# Designing an antibody against a sigma-70 region 4 domain-containing protein

The target is a sigma-70 region 4 domain-containing protein from Sphingomonadales. Every structure and every outcome below is computed, not measured, so read each effect on binding as a prediction drawn from a model. Residues are numbered sequentially along each chain.

Target sequence: MEAALLALPRLTREVFLAHRIDDLSYAEIAEVTGLSVRQIERRMADALYGLHSALQGRPLRRRWWWGWR

Starting antibody, heavy and light variable domains: VH: EVQLVESGGGLVQPGGSLRLSCAASGFTFSNAKMNWVRQAPGKGLEWVGFIENKANGETTEYSTSVKGRFTISRDNSKNTLYLQMNSLRAEDTAVYYCARDYRIGNSVFWGQGTLVTVSS VL: DIQMTQSPSSLSASVGDRVTITCRASSSISSLHWYQQKPGKAPKLLIYDASDLASGVPSRFSGSGSGTDYTLTISSLQPEDFATYYCQQRSNGPWTFGQGTKLEIK

Modelled complex:
């Protein structure tokens, strides 16, 4: 799991973690990054596809994020 | 507009206690990781500690210089961050800033600071 | 604990000069920020994530570097740029600051 996250482009990974781990809305992410909501949606889709490929289709579990740094 | 306003600073004797507040507005406070940073007169910036956002359990971490004496807390219903300072020492004299940080982007935002003077 | 060492500690320069300040981490870091601070004011974020310009910061400021070695550059110094500059890293949550670089008018 950690390796799959590190394989993502930095901004794509950071958008994903900000939304999924830190509960930031797309509007909050847009405000601090200057990205449009559409660009954020694209980054989220890219992250999910990359993680899905690395995890062989296994669903993500929020619980394993608790130790992530 | 994001705003952070620190208050509660003042003059206190060594060994005393003081509680600082940081009132937040313009963002969803419960989503923000919050930091305390201090700056002694004429010196550099020193990280004091943080408290995590609600999603990450509001856990705290402290610098070794304050651990055991300072406690960071938050009240998300009042959009307020706190720093309880006990067993104060002369070296704790500083301007204390609260700062917001998200994981991403141009997200670091600082208050204007409040001065704490610990003097016998 | 990651130590951040800035160089130089102080610097004198003239308006129009190109100025470079370096920051070295004791071990590899993934996120580095640069701040400007004027007397009596809170630090102002200039550069986040090594090279990204914060909102409203003039383009004469730039940042570069990765791993342990990072650089802030001011391409043509202006009168308002005389200040103290700090680098800051985040590793696993705790922040560490460099000791500062005071930029003075020559």
């Amino acid at each position: 799991m950690e390796a799959a996250l590190l394989a993502l482009p930095r901004l794509t990974r950071e958008v994903f973690l900000a939304h999924r781990i830190d509960d930031l809305s797309y509007a909050e992410i847009a405000e601090v990054t200057g990205l449009s909501v559409r660009q954020i949606e694209r980054r989220m889709a890219d992250a999910l596809y990359g993680l899905h490929s690395a995890l062989q289709g296994r669903p993500l579990r929020r619980r394993w994020w608790w130790g992530w740094r | 507009e994001v705003q952070l306003v620190e208050s509660g600073g003042g003059l206190v004797q060594p060994g005393g206690s003081l509680r600082l507040s940081c009132a937040a507005s313009g963002f969803t406070f419960s989503n923000a990781k919050m930091n305390w940073v201090r700056q002694a007169p004429g010196k550099g910036l020193e990280w004091v500690g943080f408290i995590e956002n609600k999603a990450n359990g509001e856990t705290t971490e402290y610098s070794t210089s304050v651990k055991g004496r300072f406690t960071i807390s938050r009240d998300n219903s009042k959009n307020t961050l706190y720093l309880q300072m006990n067993s104060l020492r002369a070296e704790d004299t500083a301007v204390y800033y609260c700062a917001r940080d998200y994981r991403i982007g141009n997200s670091v935002f600082w208050g204007q600071g409040t001065l704490v003077t610990v003097s016998s | 604990d990651i130590q951040m060492t800035q160089s130089p500690s102080s610097l004198s320069a003239s308006v129009g000069d190109r100025v470079t300040i370096t920051c070295r981490a004791s071990s590899s870091i993934s996120s580095l920020h640069w701040y400007q601070q004027k007397p009596g004011k809170a630090p102002k974020l200039l550069i986040y994530d090594a090279s990204d310009l914060a909102s409203g910061v003039p383009s004469r400021f730039s940042g570069s570097g990765s791993g342990t070695d990072y650089t802030l550059t001011i391409s043509s110094l202006q009168p308002e740029d005389f200040a103290t500059y700090y680098c800051q890293q985040r590793s696993n949550g705790p922040w560490t600051f460099g000791q500062g670089t005071k930029l003075e008018i020559k």

1. What happens when heavy N53, in the second heavy CDR loop, becomes leucine (N53→L)? The mutant ranks far worse, and the reference stays as it is. In the reference, the N53 side chain hydrogen-bonds to the backbone of target D22. With L53, the model no longer settles on a trustworthy placement of the antibody, so there are no new contacts to read. A likely reason is polarity: leucine's side chain is greasy and cannot make the hydrogen bond that asparagine makes.

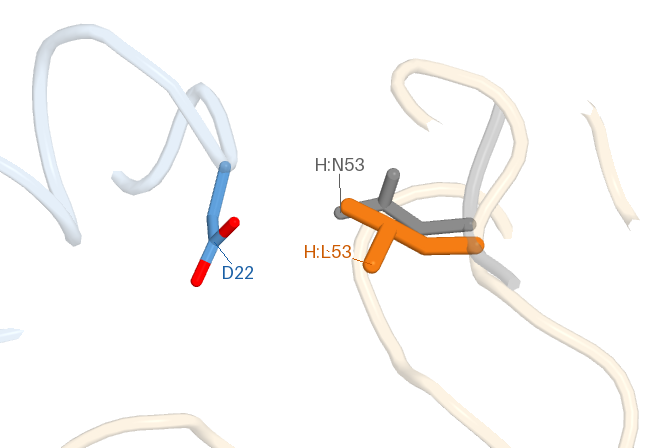
Heavy N53→L beside target D22, with the old side chain in gray, the new one in orange and the target residue in blue. These views use one predicted model apiece and draw its polar contacts as dashes; the text goes by what most predictions agree on, which may be fewer bonds.

2. Can heavy R103, in the third heavy CDR loop, be exchanged for the other long, positively charged residue, R103→K? Yes: the mutant ranks better and becomes the new reference. R103 forms a salt bridge with target D22 and rests against L17. K103 keeps the salt bridge and now also packs against D22, while the contact with L17 goes. Nearby, heavy N53 switches its hydrogen bond from the backbone of D22 to its side chain, and light S30 loses a backbone hydrogen bond to R10. Keeping the positive charge opposite an acidic residue plausibly explains why the swap is tolerated, but the contacts don't show why lysine should beat arginine.

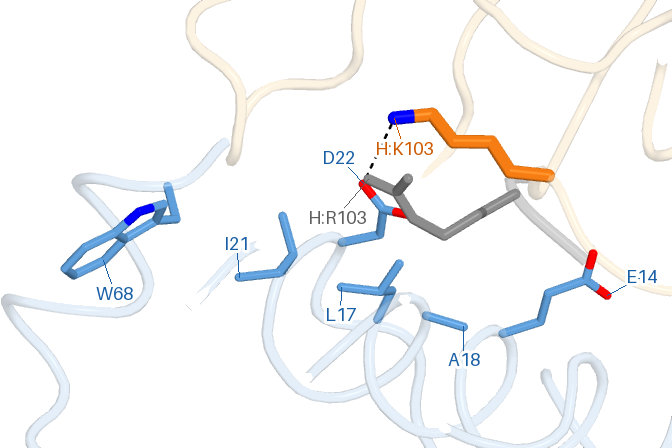
Heavy R103→K near target D22, L17 and W68.

3. Does one extra carbon matter at heavy D101, also in the third heavy loop, when it becomes glutamate (D101→E)? Against this reference it does, and the design ranks far worse, so D101 stays. The aspartate has no lasting contact with the target, and the charge is the same before and after. With E101, the model loses its confident placement altogether. Since the original residue touches nothing and the new one gives no reliable picture, the contacts offer no explanation.

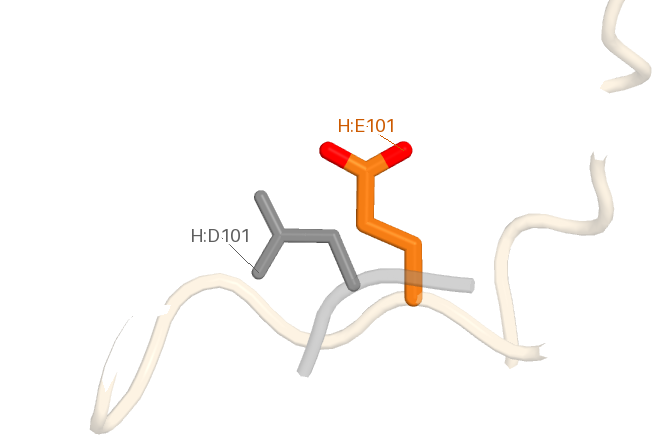
Heavy D101→E, with no target residue close enough to be drawn.

4. What if light S30, in the first light CDR loop, gives up its side chain through S30→G? Predicted binding is weaker, and the serine is kept. In the reference, S30 only grazes target R10. G30 actually gains a hydrogen bond from its own backbone to R10, yet two other links disappear: the salt bridge between light D49 and R10, and a backbone-to-backbone hydrogen bond between heavy N106 and V32. Losing a charge pair for a single hydrogen bond may be a poor trade, which would fit the lower rank.

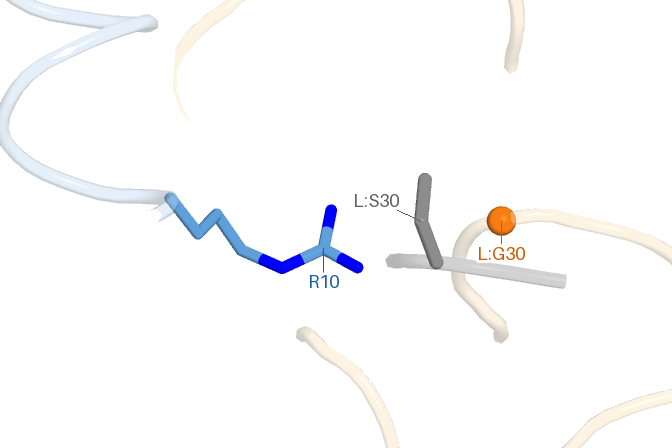
Light S30→G beside target R10.

5. Can two light-chain residues that don't touch the target still influence binding? This round combines L32→V in the first light loop with P94→I in the third. The pair ranks worse than the reference, and neither mutation is carried forward. Both positions lack a steady target contact before and after. The differences appear on the heavy chain: I104 no longer packs against V15, and N106 loses its backbone pairing with V32, while the backbone of G105 picks up a hydrogen bond to E14. Less nonpolar packing could contribute to the drop, but with both mutations made together, neither can be singled out.

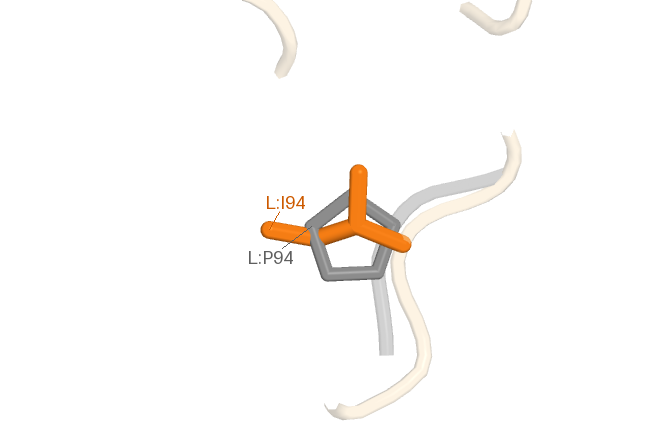
Light P94→I, with the old binder laid onto the new pose and no target residue close enough to be drawn.

6. Would a large aromatic ring at light position 54, in the second light loop, find something to hold (A54→F)? Not here: the mutant ranks lower, and alanine remains. Neither A54 nor F54 makes a steady contact with the target. Elsewhere, the heavy N106 side chain gains a hydrogen bond to the backbone of V32 as its backbone pairing there is lost, and the backbones of heavy G105 and light S30 gain hydrogen bonds to E14 and R10. On paper that looks like a gain, so the contacts don't explain the result.

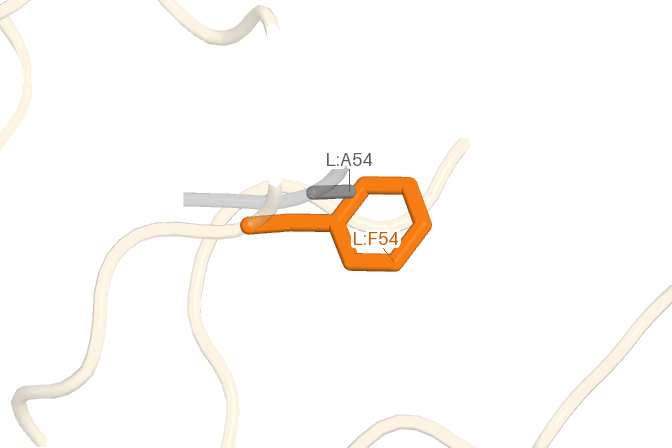
Light A54→F, with no target residue close enough to be drawn.

7. What follows from adding bulk to the third heavy loop while removing a charge from the second light loop, G105→V + D49→S? The double mutant ranks far worse, and the reference keeps both original residues. Heavy G105 has only marginal contact with V32 and T33, whereas V105 packs against A18 and V32 and forms a backbone hydrogen bond to D22. Light D49 packs on R10 and forms a salt bridge with it, despite sitting near the like-charged E14; S49 has no steady contact. The whole antibody also shifts, bringing heavy V2 and R100 to E31 but costing the hydrogen bonds from heavy N31 to E28 and from N53 to D22. The lost charge pair with R10 may weigh heavily, though this round cannot separate it from the valine.

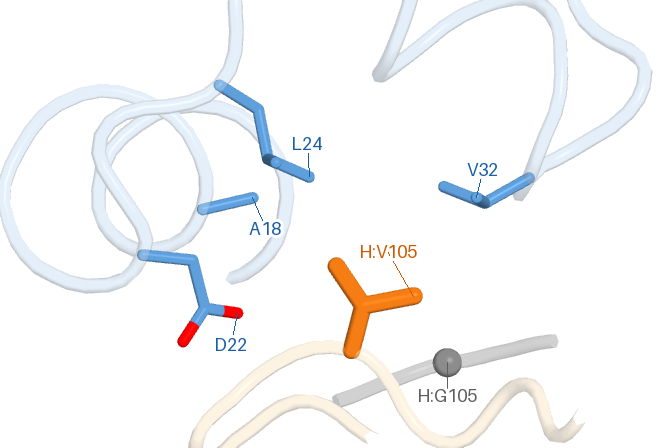
Heavy G105→V near target A18, D22 and V32, with the old binder laid onto the new pose.

8. How does a longer, more flexible nonpolar side chain fare at the same heavy position, in G105→M alone? It ranks above the reference and takes its place. M105 packs against L11, V32 and T33, and its backbone hydrogen-bonds to E14, where G105 had only slight contact. The antibody again settles in a shifted pose: heavy V2 now packs on E31, F27 packs on E28, and the backbone of T28 hydrogen-bonds to E28. The hydrogen bonds from N31 to E28 and from N53 to D22 are given up, as is the unfavorable closeness of heavy E52 to D22. Methionine's nonpolar side chain against L11 and V32 is a reasonable source of the gain.

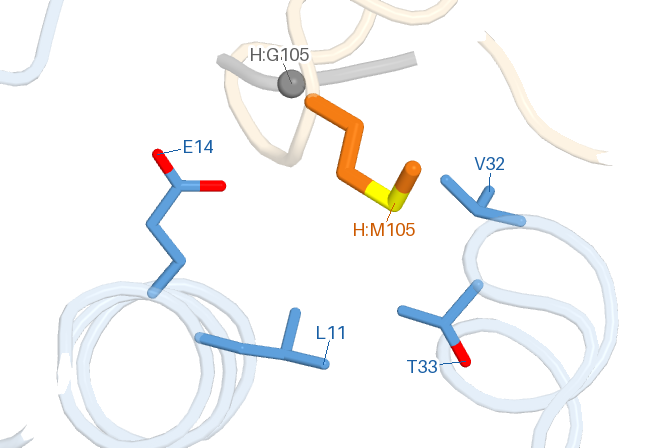
Heavy G105→M against target L11, V32 and T33, with the old binder laid onto the new pose.

9. Can heavy Y102, in the third heavy loop, be replaced by the compact, rigid proline (Y102→P)? The answer is a far lower rank, and tyrosine stays. Y102 packs against L24 and V32, two nonpolar target residues. With P102, the model finds no placement it can stand behind. Proline lacks the aromatic ring that covers those residues, which is a plausible part of the problem.

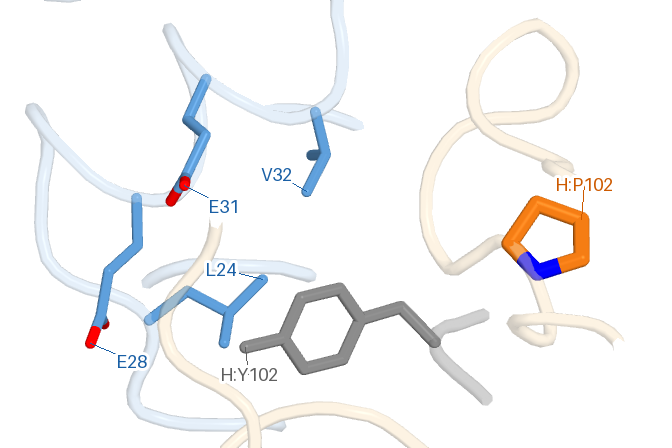
Heavy Y102→P near target L24 and V32.

10. Two mutations seen earlier return together on the changed reference: heavy D101→E + light A54→F. Do they behave differently now? They do; the pair ranks better, and both are carried forward. E101 now packs against W66, and F54 packs against V32, where D101 and A54 had no steady contact. In exchange, heavy N31 stops packing on D23 and heavy I104 on V32. An aromatic ring beside a nonpolar residue is a sensible fit, but the pair was tested as a unit, so the credit can't be divided. Each had ranked worse alone on an earlier reference, which suggests that their value depends on the surrounding interface.

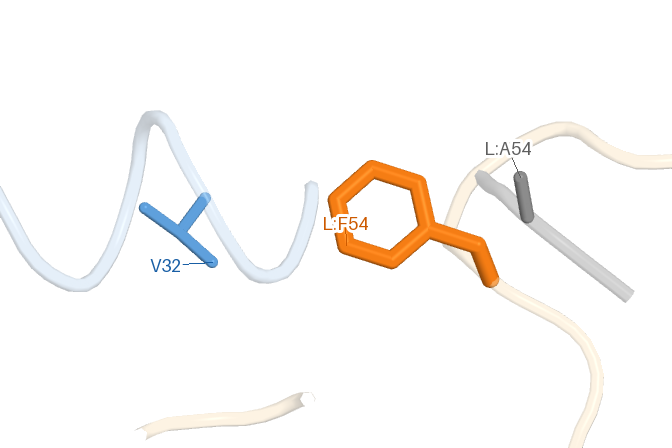
Light A54→F packing toward target V32.

11. Will heavy position 102 accept a negative charge, Y102→E? It ranks far worse, and the reference is unchanged. E102 still packs on V32 but loses L24. The pose moves too: heavy V2 leaves E31, I104 leaves V15 and M105 leaves L11, while N31 picks up L24 and A55 packs on D22 and D23. A charged side chain is a poor match for the nonpolar surface that tyrosine covers, which may be why the arrangement gives way.

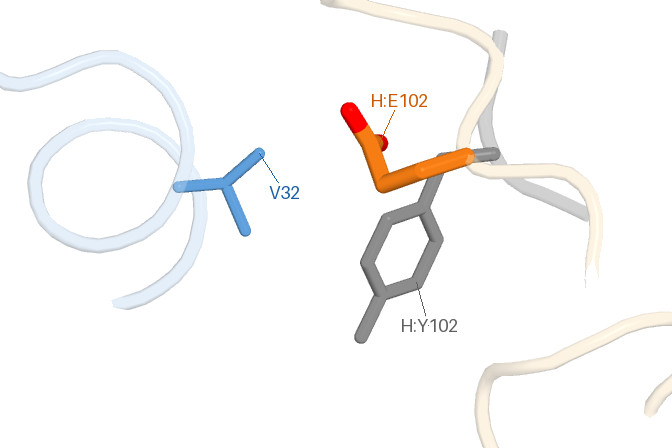
Heavy Y102→E near target V32, with the old binder laid onto the new pose.

12. Does the shape of a nonpolar side chain matter at heavy I104, in the third heavy loop, when it becomes its isomer leucine (I104→L)? Hardly: the two rank about level, and isoleucine is retained. I104 packs against E14, V15, A18 and T33. L104 keeps E14, A18 and T33, lets go of V15, and reaches I29 and V32. One set of mostly nonpolar neighbors is traded for another, which fits a result with no clear change.

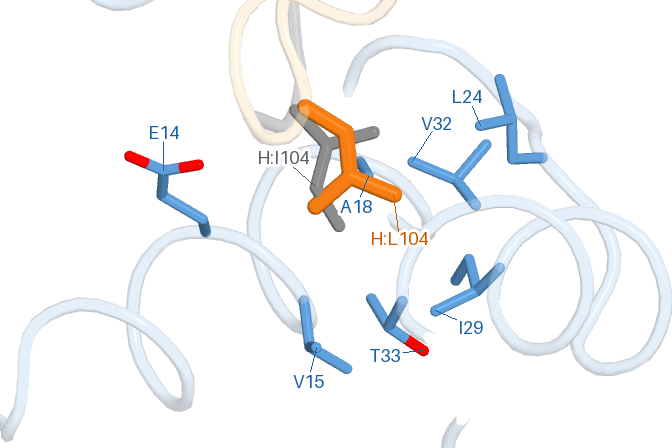
Heavy I104→L among target V15, A18, I29, V32 and T33.

13. What if arginine returns to heavy 103 while light 54 turns from aromatic to charged, K103→R + F54→K? Predicted binding is far weaker, and neither mutation is kept. In the current reference, K103 lies against W65, W66 and W68, and its side chain hydrogen-bonds to the backbone of W68. R103 instead forms a salt bridge with D22 and leaves the tryptophans. F54 packs on V32; K54 touches nothing steadily. Light D49 also stops packing on R10, and light S55 loses its hydrogen bond to the backbone of T33. Giving up the tryptophan and valine contacts together is a likely cause, with no way to say which costs more.

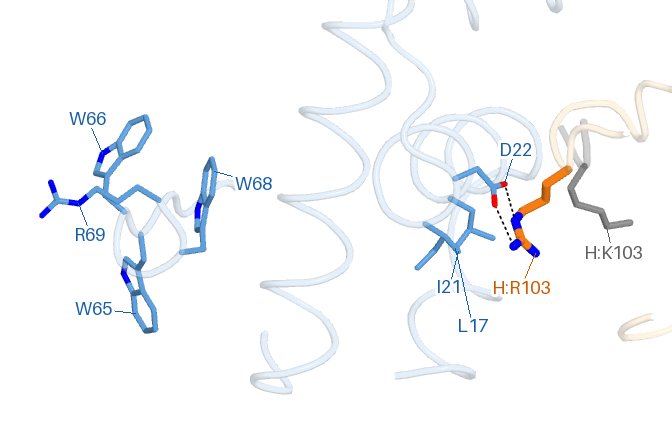
Heavy K103→R near target D22, W65, W66 and W68.

14. Is a nonpolar side chain without a ring enough at heavy 102, Y102→L? The mutant falls far below the reference, so tyrosine stays once more. L102 still packs on L24 but no longer on V32, and heavy S107 loses V32 as well. Heavy F109 moves in against E31 and V32, without rescuing the rank. Leucine is nonpolar but not aromatic, so the ring itself seems to matter here.

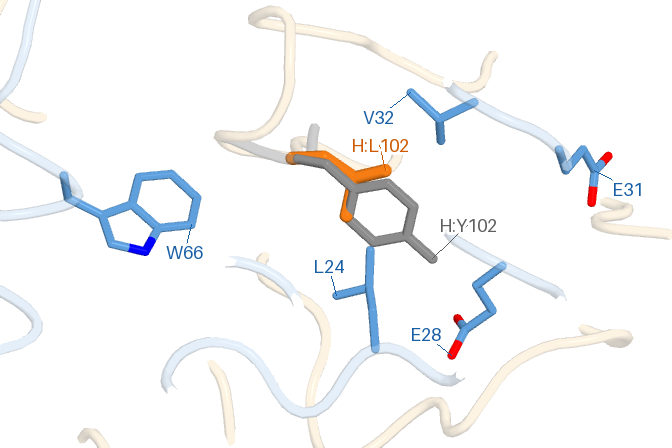
Heavy Y102→L near target L24 and V32.

15. Can heavy K103 do without its charge, K103→L? This ranks far worse, and lysine is kept. K103's packing on W65, W66 and W68 and its hydrogen bond to the backbone of W68 have no counterpart to compare, because the model gives no dependable placement for L103. Leucine is nonpolar, but it has neither the positive charge nor the ability to hydrogen-bond through its side chain, and that loss is the probable reason.

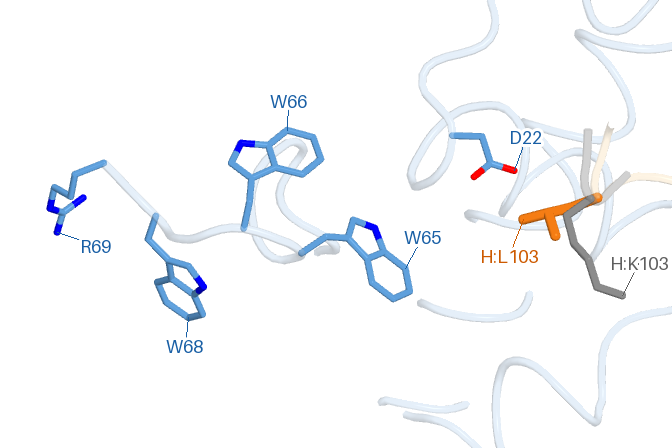
Heavy K103→L near target W65, W66 and W68.

The best design overall is the one from round 10, carrying heavy R103→K, G105→M and D101→E with light A54→F. It ranks far better than the starting antibody.

Final antibody, heavy and light variable domains: VH: EVQLVESGGGLVQPGGSLRLSCAASGFTFSNAKMNWVRQAPGKGLEWVGFIENKANGETTEYSTSVKGRFTISRDNSKNTLYLQMNSLRAEDTAVYYCAREYKIMNSVFWGQGTLVTVSS VL: DIQMTQSPSSLSASVGDRVTITCRASSSISSLHWYQQKPGKAPKLLIYDASDLFSGVPSRFSGSGSGTDYTLTISSLQPEDFATYYCQQRSNGPWTFGQGTKLEIK

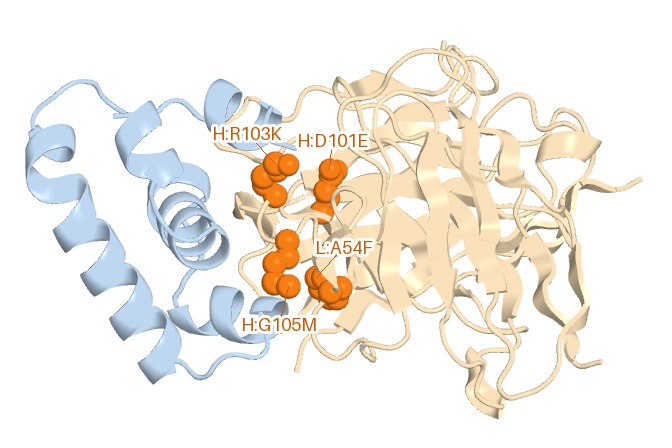
The whole final complex, with the target in pale blue, the antibody in pale orange and the side chains that differ from the start as orange spheres.

What does this target want from a binder? The predictions favor a third heavy loop that carries most of the interface. At its heart, heavy 102 calls for tyrosine against L24 and V32: proline, glutamate and leucine all rank far worse. Heavy 104 needs a nonpolar side chain for the patch around V15, A18 and T33, and isoleucine and leucine serve about equally. Heavy 105 benefits from methionine, which reaches L11, V32 and T33; valine did badly there, but only alongside the loss of light D49.

Heavy 103 favors lysine, which can pair with acidic D22 or, in the final pose, lie along the tryptophans near the target's end. Removing its charge is predicted to be costly. Arginine ranks below lysine in both comparisons, although the second also changed light 54.

On the light chain, an acidic residue at 49 suits basic R10, with the caution that its removal was never tested alone. Phenylalanine at light 54 and glutamate at heavy 101 look useful only in the later setting, and only as a pair. Heavy N53 favors a polar side chain in the starting pose, though its bond to D22 is absent from the final one.

The main things to avoid are a charge or a ringless side chain at heavy 102, and a greasy replacement at heavy 53 or 103. It also pays to retest a mutation once its surroundings change, because a residue that finds no partner in one pose may find one in the next.